Mutations of a minibinder against putative prefoldin subunit 6

The starting design is an 82-residue minibinder that lays its first β-strand alongside a strand of its target, putative prefoldin subunit 6 from Tritrichomonadida. All structures and binding outcomes here come from computed models of the interface, not from measurement.

Target sequence: MTLDIRALEEAGKAVEESHKTLQSLLEQRTQIFIGQRENEIVLDEFEFLSDTDVVMKQVGPTLVREELDAAKQNVKQRLDYMANQLKSLDSKIEATQKIVAAAETKLAQMQARIK

Starting design: MSEEELRRLIREAREFIEEQARRGQLEDANIWVIRKSDGRWIVILEFPNGPKVIRPDSEADVIAIADAARELIEELRARARS

In silico complex, binder last:
């Protein structure tokens, strides 16, 4: 059994880089989740609006009154988009967790050959 | 609200808009203003990847924030086309 110092160093780098990738994906997921919570708050605000509440959309320099149902639909579409983004990120996170585990196992096996 | 707090809200809105510009999301941007019957205000900076919700204390603060957001969105859209 021949140990290559460069191979050991490369295995260590693979572990480090896979952890950096995982951390980046987790940070991205957190930001999308925060945005999802904000959209849920907005939809809740819209669901509690009454006939006396006024919803306006900015069109150029002017605020134009908007129908409540249209505003609700826009928020619902955004929630669907964010749910899909979270689903995609969760898949990438799961795949990256497997890569981290494999890299850690490979490094541990190489280290175990050293007595 | 205080002038200092308004400047902070505008700064936060601008930072958020600049982040959406880096993501290429400006073309689908909308600004919503809600006046609640109880006198409260809500400004929503709506982008495909998520909104930013701002709760100003007055109509004057709403106008200041919405105008600042509109101007920055228009400025960044113009830069992207040039």
């Amino acid at each position: 059994m021949t140990l290559d110092i460069r191979a050991l160093e490369e295995a260590g780098k693979a572990v480090e880089e896979s952890h950096k990738t995982l951390q980046s994906l987790l940070e991205q997921r957190t930001q999308i989740f925060i945005g999802q919570r904000e959209n849920e708050i907005v939809l809740d605000e819209f669901e509690f609006l009454s006939d006396t509440d006024v919803v306006m959309k900015q069109v150029g320099p002017t605020l134009v009154r908007e129908e409540l149902d249209a505003a609700k639909q826009n928020v619902k579409q955004r929630l669907d988009y964010m749910a899909n983004q979270l689903k995609s990120l969760d898949s990438k996170i799961e795949a990256t967790q497997k890569i981290v585990a494999a890299a850690e196992t490979k490094l541990a096996q190489m280290q175990a050959r050293i007595k | 609200m205080s002038e200092e707090e308004l400047r902070r809200l505008i700064r936060e809105a601008r930072e958020f808009i600049e982040e959406q510009a880096r993501r290429g999301q400006l073309e689908d941007a909308n600004i919503w203003v809600i006046r609640k019957s109880d006198g409260r205000w809500i400004v929503i900076l709506e982008f495909p990847n998520g909104p930013k919700v701002i709760r100003p204390d007055s109509e004057a603060d709403v106008i200041a924030i919405a105008d600042a957001a509109r101007e920055l969105i228009e400025e960044l859209r113009a830069r992207a086309r040039s």

Binder Ile31, Val33 and Arg35 form backbone hydrogen bonds with target Gln58, Met56 and Val54, respectively. Between them, binder Trp32 rests against target Val55, Lys57, Glu66 and Ala71, and binder Ile34 against target Phe46, Leu49 and Val55. The binder's second and third strands cross the target helix bearing Glu38, Asn39, Val42 and Glu45. Each round mutates the parent sequence, meaning the best design up to that point, and is compared with it. All mutations are in the binder.

Round 1. E46Q replaces a second-strand glutamate that lies against target Arg78 and forms a salt bridge with it. Adding this mutation should make binding tighter. Gln46 stays against Arg78 and hydrogen-bonds to target Asn39, while binder Asp28 gains a backbone hydrogen bond to Arg78 and binder Ile34 loses contact with target Val55. The neutral amide, which can both donate and accept hydrogen bonds, may suit this site better than a charge. E46Q enters the parent sequence.

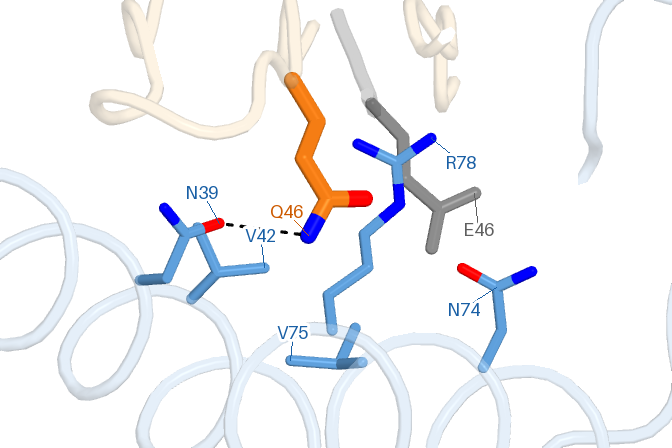
E46Q with target Asn39, Val42, Asn74, Val75 and Arg78; in the close-ups, the old side chain is gray, the new one orange and target residues blue. Only one of the repeated predictions is pictured each time, with dashes for its possible hydrogen bonds; the text goes by what most predictions agree on, which may be fewer bonds.

Round 2. R35E reverses the charge of a first-strand residue whose backbone pairs with target Val54. The predicted affinity is on a par with the parent's. Glu35 keeps the same pairing, which probably explains why the charge matters little. The mutation is not kept.

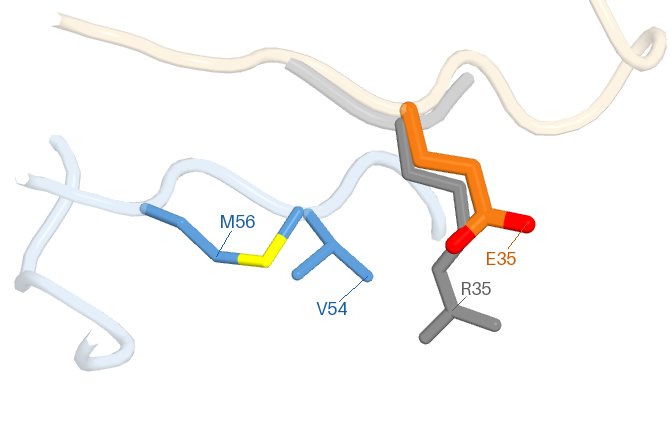
R35E with target Val54 and Met56.

Round 3. F47H changes a second-strand phenylalanine whose backbone hydrogen-bonds to target Asn39. When introduced into this binder, it is predicted to impair binding. His47 lacks that bond and only grazes target Glu38. Contacts also disappear between binder Asp28, Trp32 and Arg70 and target Arg78, Asn74 and Gln58, respectively. Such scattered losses suggest that the more polar ring alters how the binder sits. Phe47 stays.

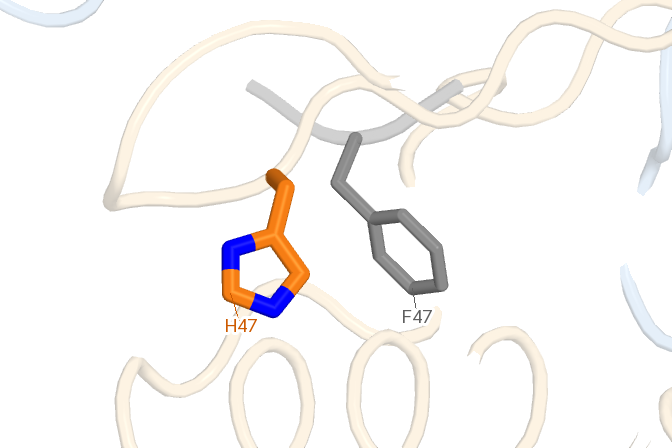
F47H, with the old binder laid onto the new pose and no target residue close enough to draw.

Round 4. P48F and P51D replace two prolines. Pro48, in a loop, lightly touches target Gly35, Asn39, Arg78 and Met82, while Pro51, in the third strand, lies against target Glu38, Asn39 and Val42. The binder bearing both is predicted to perform like the parent sequence. Phe48 reaches target Ile32, Tyr81 and Met82 and bonds to Asn39 through its backbone. Asp51 retains Val42 but brings a negative charge near Glu38. Repulsion may cancel the added hydrophobic contact, though neither mutation is tested alone. Neither is kept.

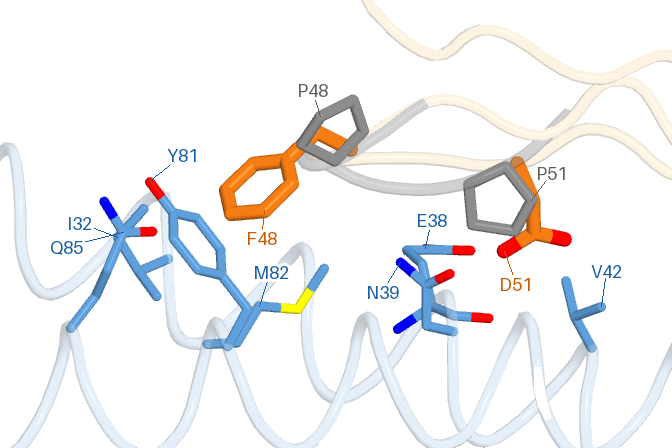
P48F and P51D with target Ile32, Glu38, Asn39, Val42, Tyr81 and Met82.

Round 5. Q46M and F47H alter neighbours that both hydrogen-bond to target Asn39, with Gln46 also touching target Arg78. Adding the pair should make binding weaker. Met46 meets only target Val42, His47 has no persistent contact, and binder Asp28 loses its bond to Arg78. Because F47H is unfavourable by itself, the methionine's share is unknown. The parent is unchanged.

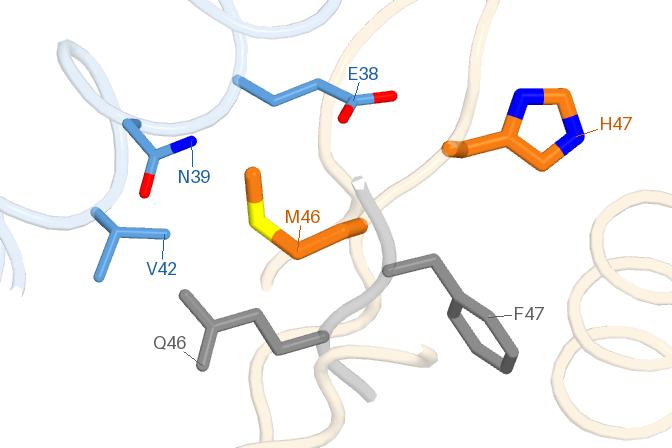
Q46M and F47H with target Glu38, Asn39 and Val42, the old binder laid onto the new pose.

Round 6. R55K changes a loop arginine with no lasting target contact in this parent, and R70T changes a second-helix arginine resting against target Gln58 and Pro61. The variant gives about the same predicted affinity. Lys55 forms a salt bridge with target Glu45, whereas the shorter Thr70 only skims target Gln58 and Gly60. The effects may offset each other, or both may be small. Both arginines remain.

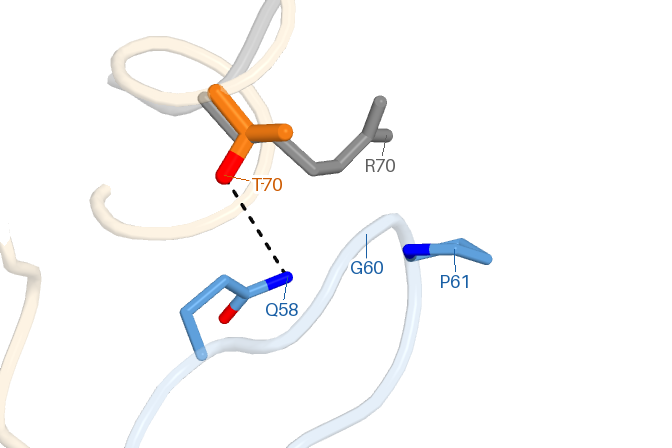
R70T with target Gln58, Gly60 and Pro61.

Round 7. G50N adds a side chain at a third-strand position that just reaches target Glu38 and Asn39. It has no appreciable effect on modelled binding. Asn50 makes only glancing contact with the target's Ile34 and Glu38, and binder Ser37 gains a hydrogen bond to target Thr52. Position 50 seems to lie at the margin of the interface, and glycine is retained.

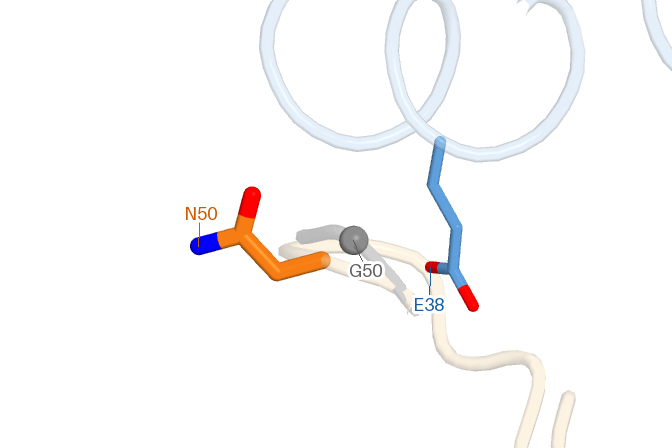
G50N with target Glu38, the old binder laid onto the new pose.

Round 8. I34M and F47T replace the first-strand isoleucine that rests against target Phe46 and Leu49 and the phenylalanine whose backbone bonds to target Asn39. The binder bearing them is predicted to underperform the parent sequence. Met34 keeps both hydrophobic partners and adds target Val55, while the backbone of Thr47 bonds to target Arg78 instead of Asn39. A polar residue at 47 is a plausible cause, as in round 3, but the two mutations cannot be separated. Both are dropped.

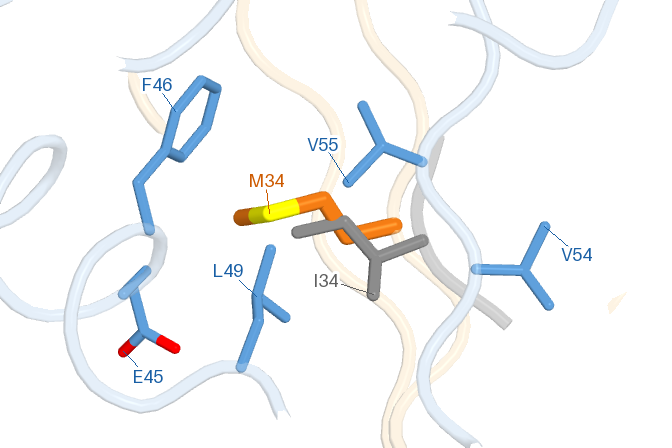
I34M with target Glu45, Phe46, Leu49, Val54 and Val55.

Round 9. F47R puts a long, charged side chain at the same second-strand position, whose backbone bonds to target Asn39. Adding it should weaken binding. Arg47 loses the bond and only brushes target Glu38, although binder Ile34 regains target Val55. With no salt bridge formed, the charge apparently offers nothing in return for the lost hydrophobic ring. The parent stands.

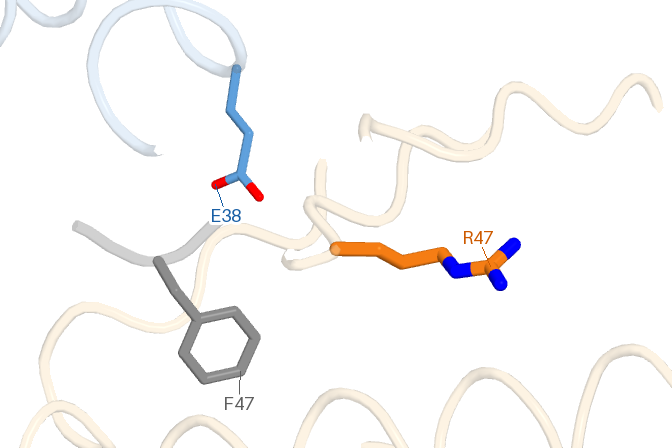
F47R with target Glu38, the old binder laid onto the new pose.

Round 10. F47L exchanges that phenylalanine, with its backbone bond to target Asn39, for an aliphatic residue. The variant's predicted affinity matches the parent's. Leu47 has no persistent target contact, so losing the Asn39 bond cannot alone explain the histidine and arginine results. Hydrophobic character seems to matter more, perhaps because it supports the binder's own fold. Leucine is not adopted.

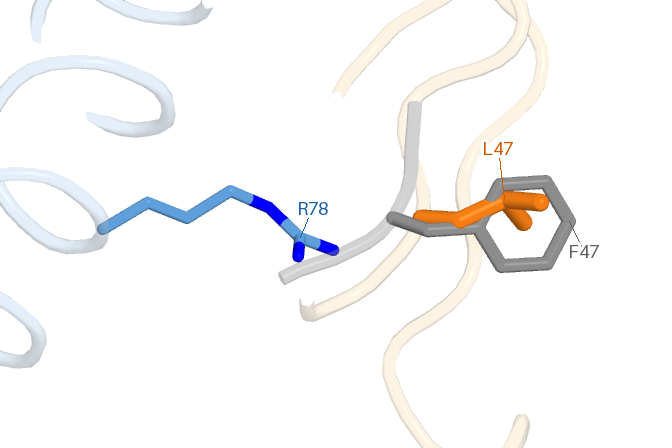
F47L with target Arg78.

Round 11. I42V shortens a second-strand residue that makes slight contact with target Glu45. In the model, it leaves binding essentially unaffected. Val42 touches Glu45 just as lightly, and binder Lys36 loses contact with target Leu49. The removed methyl group probably contributes little. Ile42 stays.

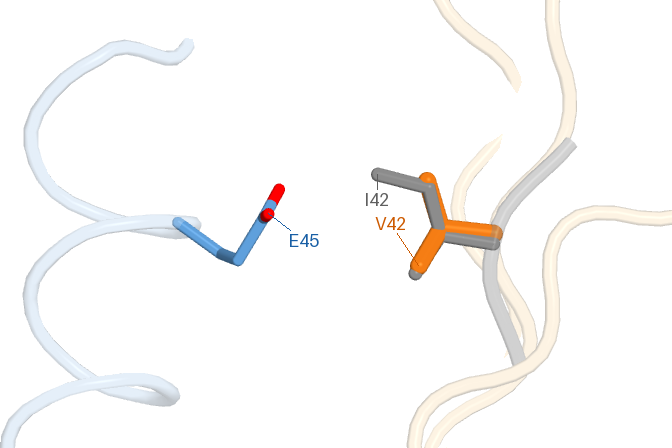
I42V with target Glu45.

Round 12. G50A adds a methyl group to the glycine that grazes target Glu38 and Asn39. The binder bearing it is expected to bind much as the parent does. Ala50 only skims target Gly35, Asn39 and Met82, again suggesting a peripheral position. It is not carried forward.

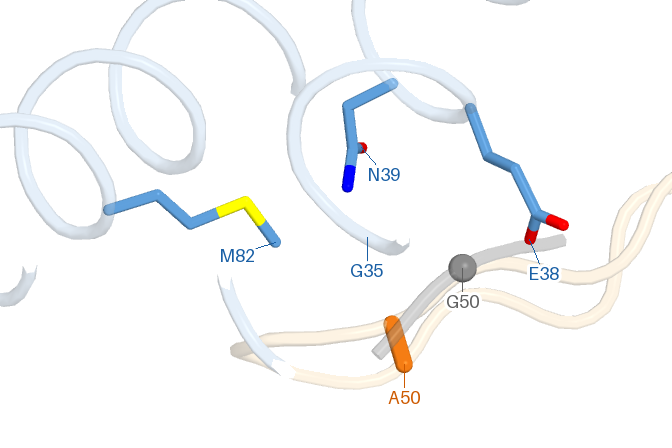
G50A with target Gly35, Glu38, Asn39 and Met82.

Round 13. Q46V replaces the glutamine that hydrogen-bonds to target Asn39 and lies against target Arg78. Adding this mutation should make binding weaker. Val46 still meets Arg78, but its side chain cannot hydrogen-bond. New bonds from binder Arg23 to target Gln31 and from binder Asn30 to target Lys57 do not make up the difference. Together with round 1, this suggests that the amide's bond to Asn39 is valuable. Gln46 remains.

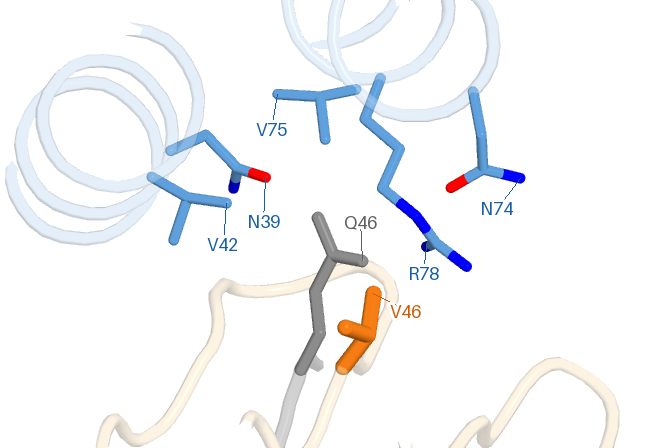
Q46V with target Asn39, Val42, Asn74, Val75 and Arg78.

Round 14. A29P changes a loop alanine that just touches target Arg78, and K36R changes a first-strand lysine lying against target Leu49 and Asp53. The variant gives a predicted gain in affinity. Pro29 remains marginal, while Arg36 keeps Leu49 and forms a salt bridge with Asp53. Binder Ile44, Gln46 and Pro51 also gain contacts with target Glu45, Val42 and Ile41, respectively. The salt bridge may help, as may a loop stiffened by proline, but neither mutation is isolated. Both join the parent sequence.

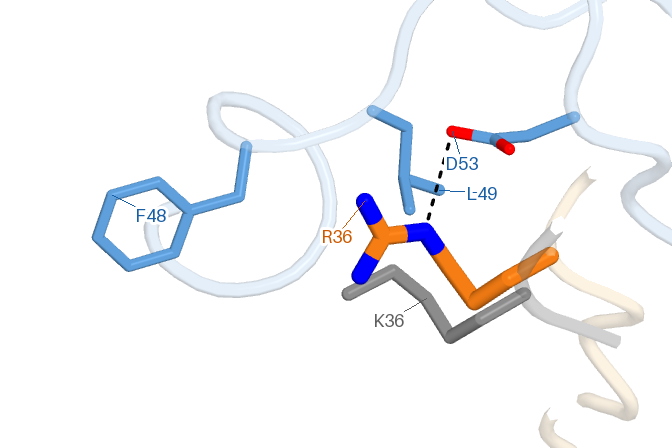
K36R with target Phe48, Leu49 and Asp53.

Round 15. I34V trims the first-strand residue that rests against target Phe46 and Leu49. When introduced, it is predicted to impair binding. Val34 keeps Leu49 but no longer reaches Phe46, so it is probably too short to cover this hydrophobic patch. Ile34 is retained.

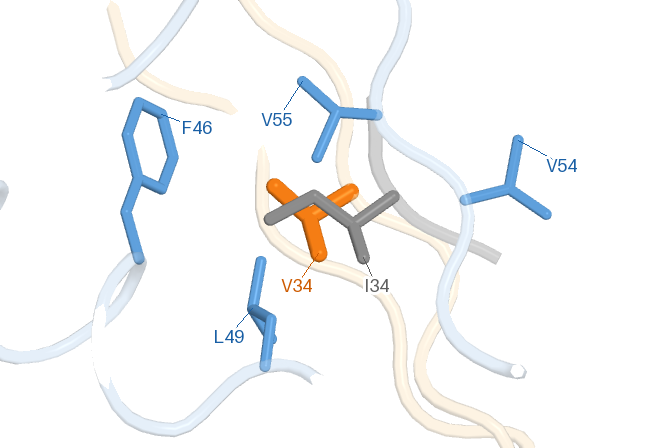
I34V with target Phe46, Leu49, Val54 and Val55.

Round 16. S37T enlarges a loop serine that touches target Thr52 and bonds through its backbone to target Asp53. The binder bearing it is predicted to perform like the parent sequence. Thr37 keeps that bond and adds hydrogen bonds to both residues. These may bring little because water competes for polar groups at the edge of an interface. Ser37 stays.

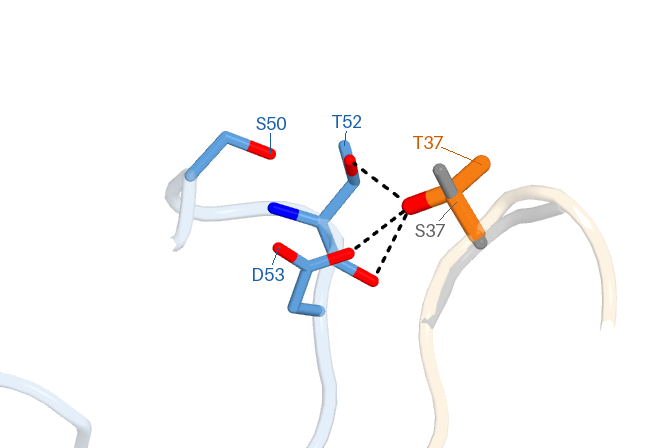
S37T with target Ser50, Thr52 and Asp53.

Round 17. W41Y replaces a second-strand tryptophan in faint contact with target Met56. Adding it should make binding no different. Tyr41 has no lasting target contact, while binder Arg35 settles against target Val54. The tryptophan's touch was probably too light to matter. The mutation is set aside.

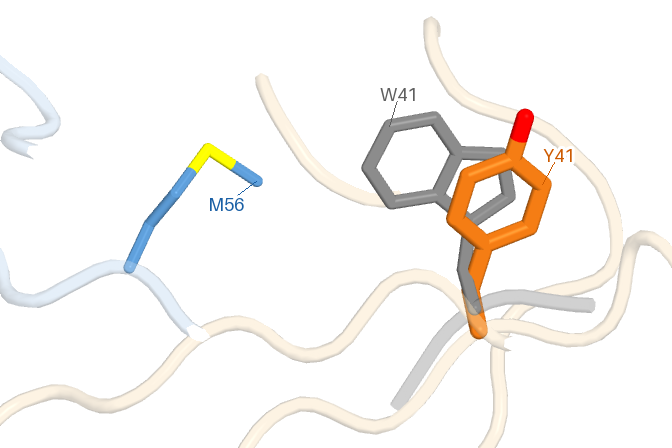
W41Y with target Met56.

Round 18. V53I lengthens a third-strand residue that only grazes target Glu45. The variant shows a predicted affinity gain. Ile53 sits firmly against Glu45, and its extra methyl group probably fills a small gap beside the nonpolar stem of that side chain. V53I enters the parent sequence.

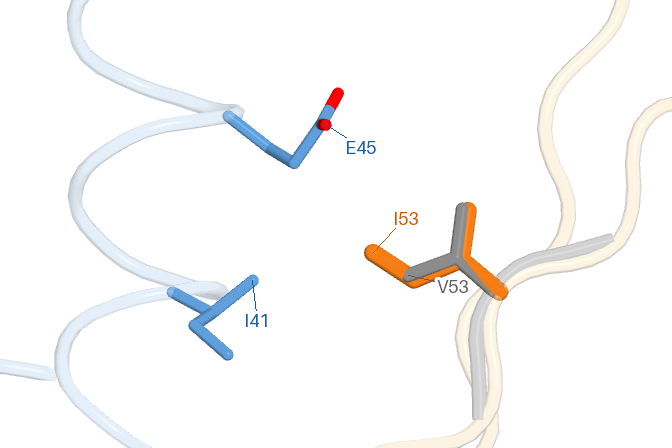
V53I with target Ile41 and Glu45.

Round 19. R35N and W41F change the arginine whose backbone pairs with target Val54 and the tryptophan that brushes target Met56. Together they have no appreciable effect on predicted binding. Asn35 preserves the pairing, Phe41 makes no persistent contact, and binder Ser37 gains a hydrogen bond to target Asp53. As in rounds 2 and 17, these side chains seem to matter little to the interface. Neither mutation is kept.

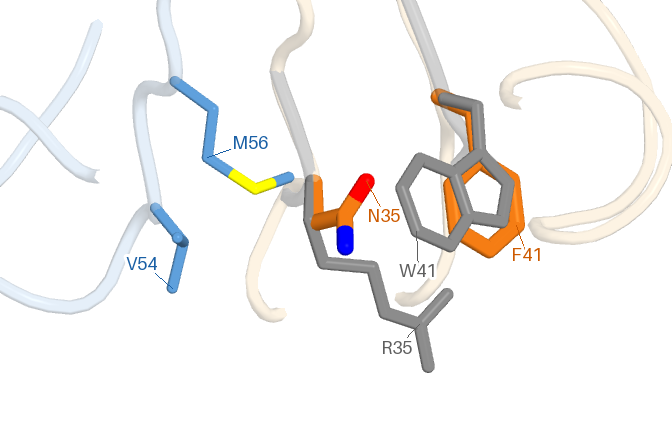
R35N and W41F with target Val54 and Met56.

The best design is the one from round 18, carrying A29P, K36R, E46Q and V53I. It is predicted to bind far better than the starting design, and its interface is modelled with confidence.

Final design: MSEEELRRLIREAREFIEEQARRGQLEDPNIWVIRRSDGRWIVILQFPNGPKIIRPDSEADVIAIADAARELIEELRARARS

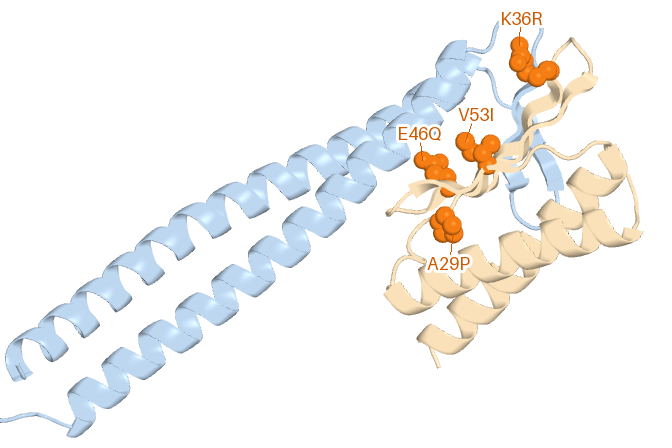
The whole final complex, with the target pale blue, the binder pale orange and side chains that differ from the start as orange spheres.

The predictions favour a binder whose positions 31, 33 and 35 pair by backbone with target Gln58, Met56 and Val54; the side chain at 35 can vary. Beside this strand, they favour a hydrophobic residue at 34 long enough to reach target Phe46 as well as Leu49. Binder Trp32, never mutated, covers target Phe46, Val55, Lys57, Ala71 and Asn74 in the final model. Along the target helix, the models prefer a neutral amide at 46 to bond with Asn39, and isoleucine at 53 to rest against Glu45. Position 47 does best with a bulky nonpolar residue, phenylalanine or leucine. Arginine at 36, facing target Asp53, is favoured in combination with proline at 29. Binder positions 37, 41, 42 and 50 tolerate the substitutions tried, without predicted benefit. The predictions argue against valine at 34 or 46, glutamate at 46, and histidine or arginine at 47.